# Tuning a nanobody against lysozyme

An aspartate on one helix of this Enterobacteriaceae lysozyme met two loops of a designed nanobody at once, offering its negative charge to an arginine on one and a tyrosine on the other. All structures and binding outcomes described here came from computation, and none was measured in the lab.

Target sequence: MLNVERRLAACAPVEMPPRVYDALVSFTFNVGAGAACRSTLVSFIKRKQWPQACGQLTRWVYVNGVKNAGLENRRVREKAWCMKGLP

Starting nanobody: QVQLQESGGGTVQPGGSLKLSCSAAPEISDSLRSVGWFRQAPGQEREFVAGIYRFPGITYYADSVKGRFTISRDNAMNAVYLQMNSVKAEDTAVYYCAAARRYGNLRREEDYDYWGQGTQVTVSS

This is the structural model for those sequences.
Amino acid sequence: MLNVERRLAACAPVEMPPRVYDALVSFTFNVGAGAACRSTLVSFIKRKQWPQACGQLTRWVYVNGVKNAGLENRRVREKAWCMKGLP
Amino acid sequence: QVQLQESGGGTVQPGGSLKLSCSAAPEISDSLRSVGWFRQAPGQEREFVAGIYRFPGITYYADSVKGRFTISRDNAMNAVYLQMNSVKAEDTAVYYCAAARRYGNLRREEDYDYWGQGTQVTVSS
């Protein structure tokens, strides 16, 4: 079990669609469990509001206040995967 | 009832290249989170070669193949590939694909739920 999964189990102890979980794990690995657990994204996860949670991913595209193309591309892929898993 | 199937094995000259493929049955394809390649040479224990997590898409390699082999996957995780470049005689082995439904330790055989039957790679001049 990845360390980020242990951290997520503590701060977001809910069952979620498998692809939403995959996107969350990828996001958390990139931004860190602290930032992820404090995020609006995870607040939506805890309320099981999957479309809203998936939508939050594309807000996380900045490095030191500057939009980063690499992060933007990663978030688009994560959001697409997340949305494909919705009922 | 084949769950994973390897293909692409064969004979290749030292320094050459070969691409292996691993296909998952549609029934399990969407559930897979980890895929690994292992190999077994005659008289040796099976050893880890390379592995990949579905997300975040991180890859891992055995030291003996770093820089020469590349593991990759398609978007749906329906197929996983092992690109073998700059092959050496010591790469001769049966190559096995393995897959798991969880994010386990990619290097541990015990963490995989499904195994292919293997494909022979022979490096010879």

Residues are numbered sequentially along each chain, with no antibody numbering scheme. The aspartate was the target's D22, and its nanobody partners were R33 in CDR1 and Y103 in CDR3, while CDR2 contributed Y53, F55, P56 and I58. Every mutation below was made in the nanobody, and each variant was compared with the parent sequence, meaning the best design up to that point.

## 1. Y103W

Y103, which lay against the target's L2, E5, Y21 and D22 and hydrogen bonded to D22, became tryptophan. Predicted binding was reduced. The variant could not be placed reliably on lysozyme, perhaps because the larger ring could not reproduce tyrosine's fit and hydrogen bond.

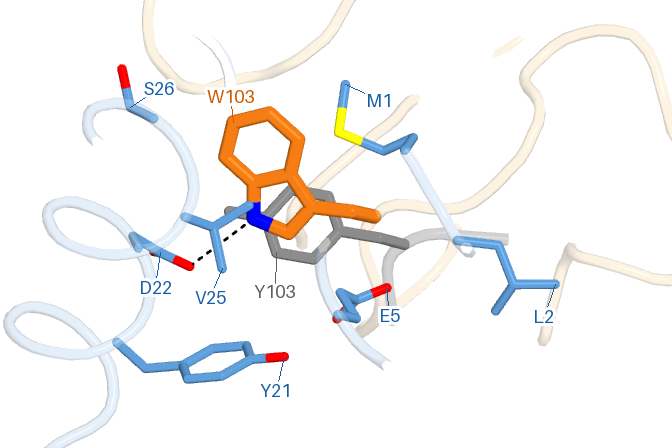
Y103W near the target's L2, E5, Y21 and D22, with the old side chain in gray, the new one in orange and target residues in blue. Only one of the repeated predictions is pictured each time, with dashes for its possible hydrogen bonds; some don't hold up in repeat predictions, and the text doesn't count them.

## 2. R33I

Isoleucine replaced R33, the CDR1 residue that formed a salt bridge with the target's D22. This variant ranked worse, and its docking was uncertain. A short hydrocarbon side chain cannot pair with a carboxylate, which probably accounted for the loss.

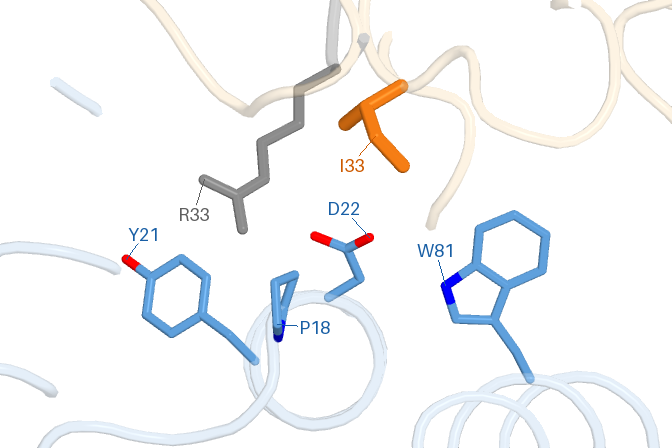
R33I beside the target's P18, Y21 and D22.

## 3. G104T

G104 in CDR3, which had no consistent contact with lysozyme, was changed to threonine. Computed binding went up, and G104T joined the parent sequence.

The threonine only grazed the target's M1 and L2, while the nanobody's P56 eased away from target S26. These contacts explained little, although replacing a flexible glycine may have steadied the loop carrying Y103.

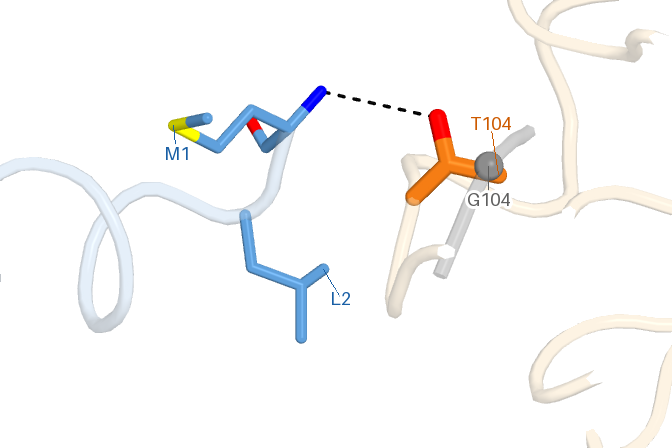
G104T next to the target's M1 and L2.

## 4. Y103L

Leucine took the place of Y103, which now touched the target's L2, E5, D22 and V25, with a hydrogen bond to D22 and a backbone-to-backbone one to L2. Computed binding went down sharply, and no dependable binding mode emerged. Hydrophobic bulk without the ring and hydroxyl was apparently not enough.

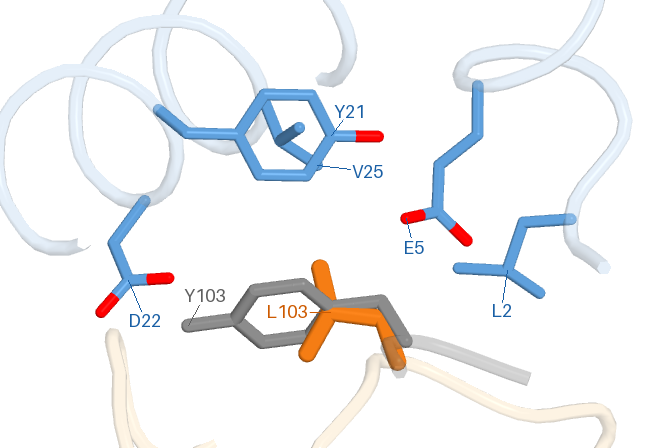
Y103L among the target's L2, E5, D22 and V25.

## 5. F55D

F55 in CDR2, resting against the target's D22, S26, E78 and W81, was mutated to aspartate. The variant ranked far worse, with no clear position on lysozyme. The mutation removed a broad nonpolar surface and probably brought a negative charge too near the target's acidic D22 and E78.

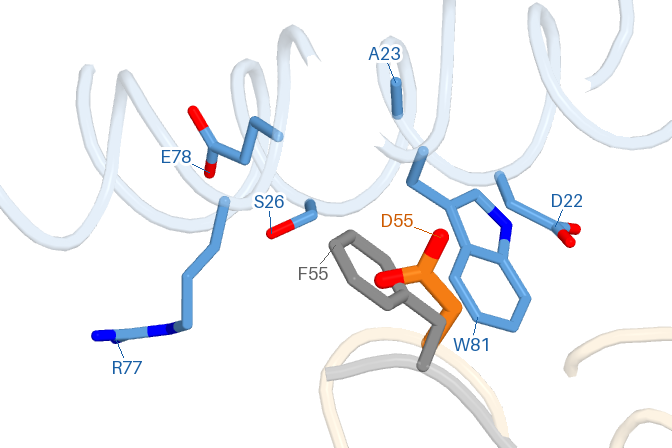
F55D laid onto the parent's pose, near the target's D22, S26, E78 and W81.

## 6. Y103T

Threonine was substituted for Y103, the hydrogen bond partner of the target's L2 and D22. Predicted binding was greatly reduced, and the geometry of the complex was left in doubt. Threonine also has a hydroxyl, but it likely sat too close to the backbone to reach D22.

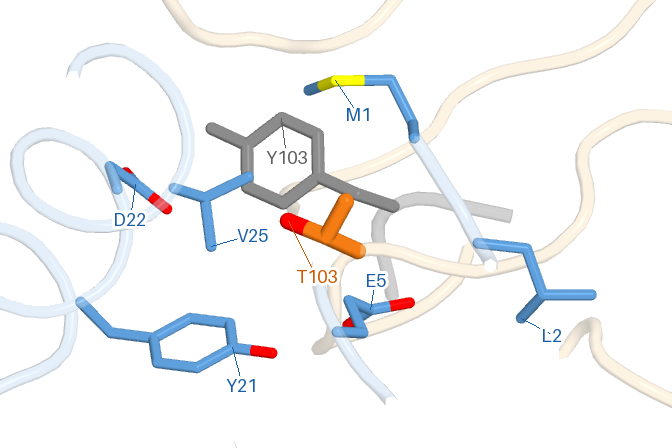
Y103T with the target's L2, E5, D22 and V25.

## 7. P56N and Y103E

P56 in CDR2, which brushed the target's S26 and R74, became asparagine, while Y103, lying on target L2, E5, D22 and V25, became glutamate. Together they sent computed binding down steeply.

The model gave no trustworthy contacts. Repulsion between the glutamate and the target's E5 and D22 was a plausible cause, but the two mutations' effects could not be separated.

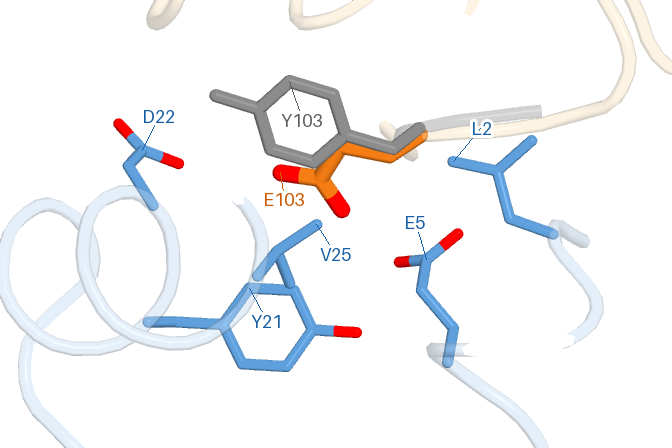
Y103E laid onto the parent's pose, near the target's L2, E5 and D22.

## 8. Y103I

Here Y103 gave up its place against the target's L2, E5, D22 and V25 to isoleucine. The result ranked far worse and could not be docked with confidence. Like leucine, isoleucine probably lacked both the reach and the polar tip to serve this partly greasy, partly acidic patch.

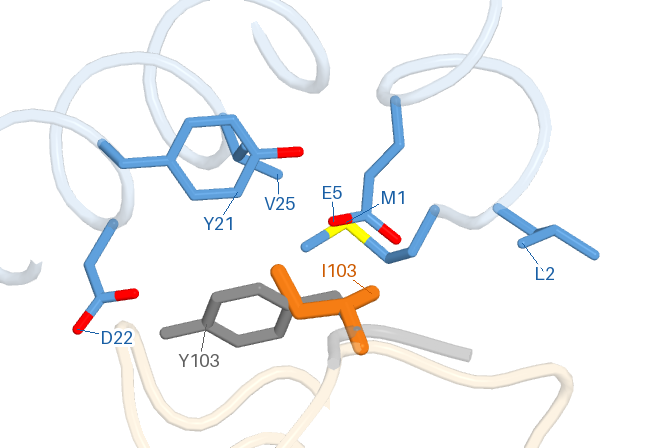
Y103I facing the target's L2, E5, D22 and V25.

## 9. P56L

P56, in glancing contact with the target's S26 and R74, was changed to leucine. Predicted binding was improved, so P56L was carried forward with G104T.

The leucine settled against the target's V25 and S26, suggesting that a longer nonpolar side chain filled space proline had left open. Elsewhere, the nanobody's D30 recovered a salt bridge to target R19 seen in the starting design. The target's D22 lost a salt bridge with nanobody R54 and its packing with Y103, though their hydrogen bond to each other kept Y103 and D22 linked.

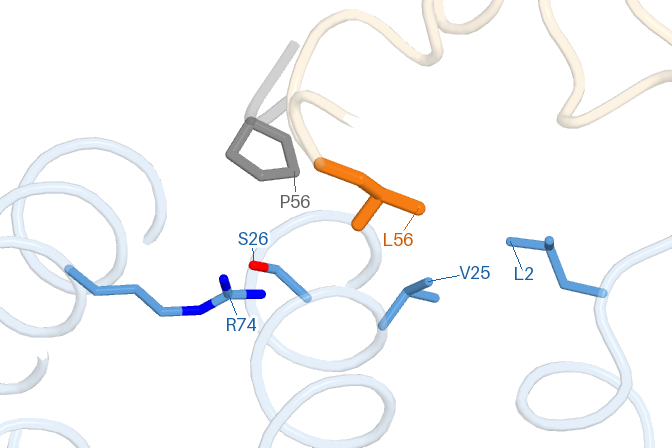
P56L near the target's V25, S26 and R74.

## 10. F55V and Y103D

Valine replaced F55, which contacted the target's D22, S26, E78 and W81, and aspartate replaced Y103, which contacted target L2, E5, V25 and D22. Predicted binding was heavily reduced, and no convincing arrangement was found. Lost packing at either position or an acid placed among acids could have been responsible, as neither mutation was tried alone.

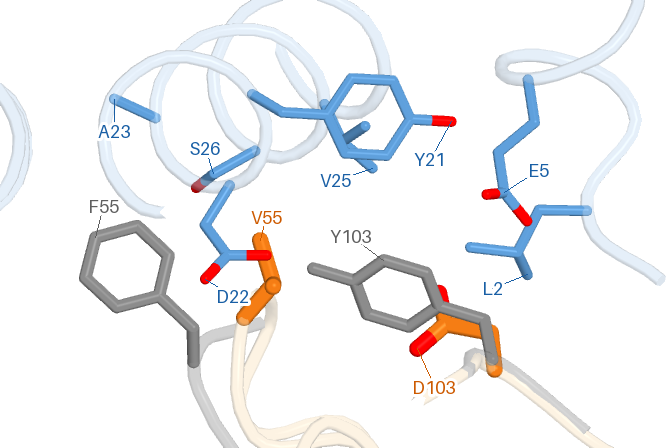
Y103D and F55V laid onto the parent's pose, with the target's L2, E5, D22 and S26.

## 11. Y103R

Y103, nestled against the target's L2, E5 and V25 and hydrogen bonded to D22, became arginine. Computed binding went down by a wide margin.

The arginine still touched L2 and E5 and even formed salt bridges with E5 and D22, but the V25 contact was gone. Complementary charge apparently could not make up for the shape of tyrosine.

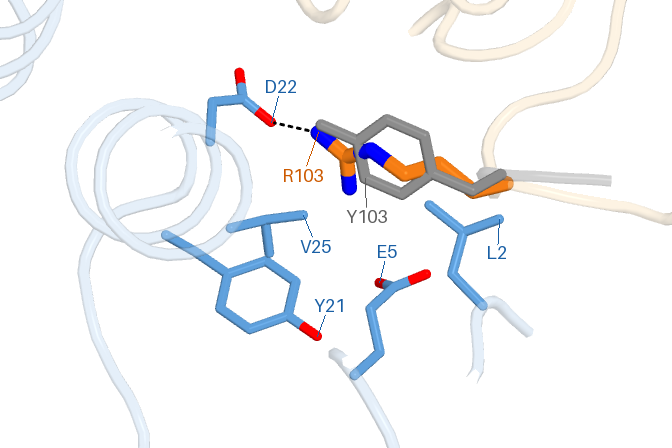
Y103R alongside the target's L2, E5, D22 and V25.

## 12. I58K and Y112F

I58 in CDR2, which leaned on the target's F29, became lysine, and Y112 in CDR3, which had no stable target contact, became phenylalanine. The pair ranked better, and both mutations entered the parent sequence.

Neither new side chain touched lysozyme consistently. The contacts therefore did not explain the gain, and it could not be assigned to either mutation.

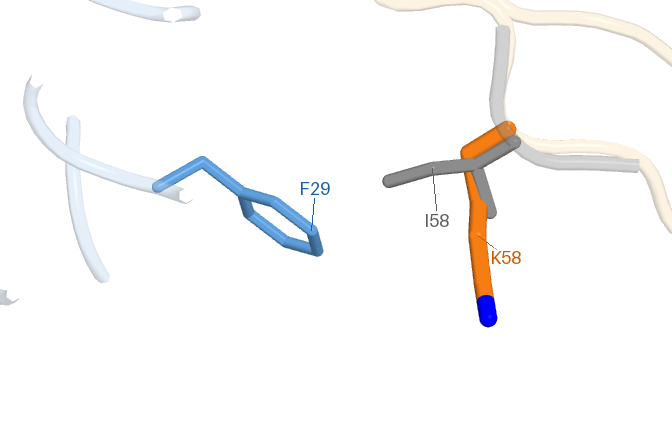
I58K and the target's F29.

## 13. F55Y

F55 was changed to tyrosine. In the parent, its ring met the target's D22, S26, E78 and W81, and its backbone hydrogen bonded to target R77. Predicted binding was reduced.

Tyrosine kept only the D22 and W81 contacts. Its added hydroxyl may have been hard to accommodate, shifting the residue away from its other partners.

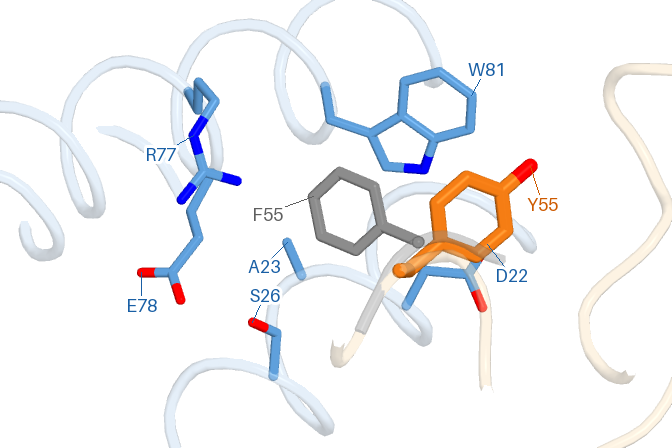
F55Y among the target's D22, S26, R77, E78 and W81.

## 14. R33S

Serine replaced R33, still salt bridged to the target's D22. This variant ranked far worse.

Serine hydrogen bonded to D22, and the interface shifted around it. The nanobody's D30, S31 and Y103 gained contacts with target R19, P18 and E5, respectively, while Y53 lost target L2 and Y103 lost its backbone hydrogen bond to target M1. A short, neutral partner for D22 seemed a poor substitute for a long, charged one.

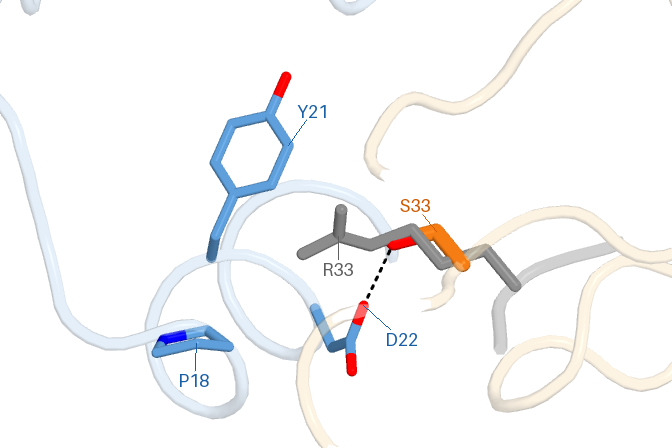
R33S near the target's P18, Y21 and D22.

## 15. R33E

R33, the positive partner of the target's D22, was switched to glutamate. Computed binding went down markedly, and the nanobody's placement became unreliable. The likely reason was that an attractive charge pair had become a repulsive one.

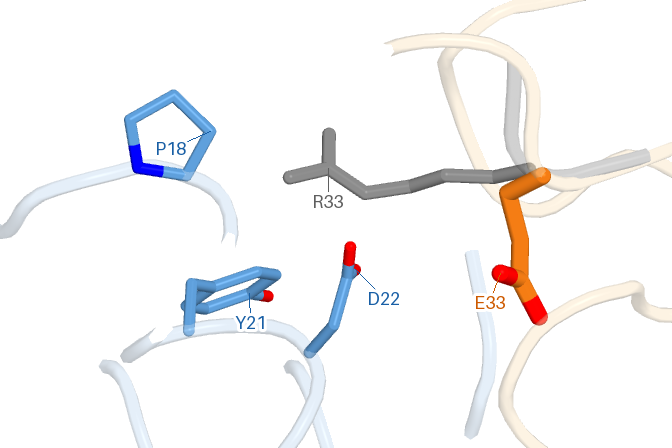
R33E laid onto the parent's pose, beside the target's P18, Y21 and D22.

## 16. F55L

Leucine was put in place of F55, which touched the target's D22, S26, E78 and W81 and bonded through its backbone to R77. Predicted binding was essentially unchanged, and the parent sequence kept its phenylalanine.

Leucine fitted against the target's D22, A23, S26 and W81, while nanobody D30 and R33 added packing with target R19 and D22, respectively. This position seemed to need nonpolar bulk more than an aromatic ring.

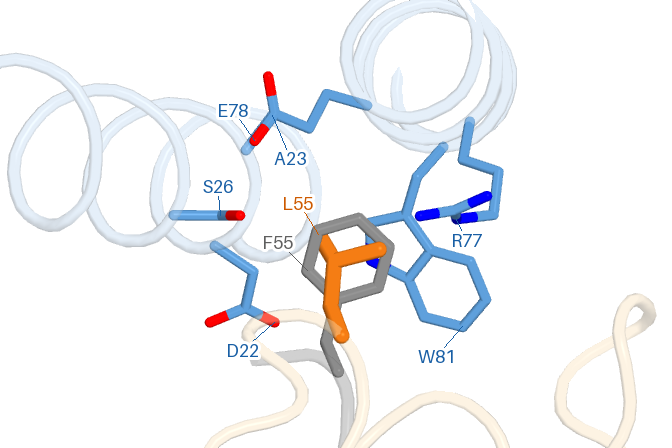
F55L against the target's D22, A23, S26 and W81.

## The final design

The best design carried G104T, P56L, I58K and Y112F. It ranked far better than the starting nanobody, and its interface was predicted with moderate confidence.

Final sequence: QVQLQESGGGTVQPGGSLKLSCSAAPEISDSLRSVGWFRQAPGQEREFVAGIYRFLGKTYYADSVKGRFTISRDNAMNAVYLQMNSVKAEDTAVYYCAAARRYTNLRREEDFDYWGQGTQVTVSS

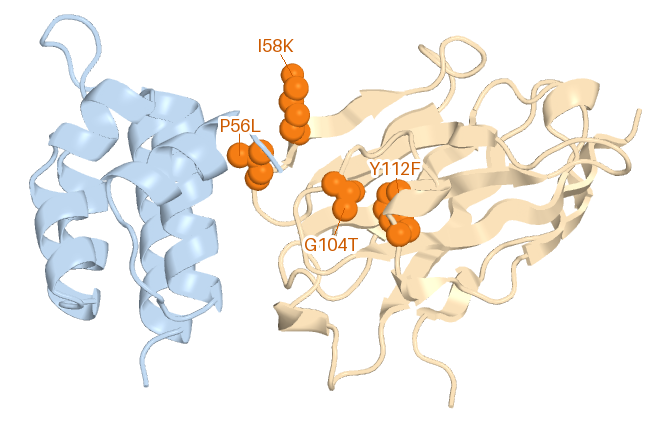
The whole final complex, with lysozyme in pale blue, the nanobody in pale orange and side chains that differ from the start as orange spheres.

## What this target wants from a binder

The predictions favored a binder that surrounded the target's D22 with three side chains. Arginine at 33 supplied a salt bridge. Tyrosine at 103 supplied a hydrogen bond while covering target L2, E5 and V25, and no replacement tried there matched it. Position 55 did best with a sizeable nonpolar residue, phenylalanine or leucine, against target S26 and W81.

Around that core, the models preferred leucine at 56, which ended up against target S26 and F29, threonine at 104, and K58 with F112 as a pair. The nanobody's D30, Y53 and framework M77 contacted target R19, L2 and W81, respectively, and its framework R73 sat near the like-charged target R77, but none of these four was varied.

The predictions argued against shortening or neutralizing residue 33, adding a hydroxyl at 55, and placing acids near the target's D22. They also cautioned against trading a well-fitted ring for charge pairs, since arginine at 103 made salt bridges and still ranked far below tyrosine.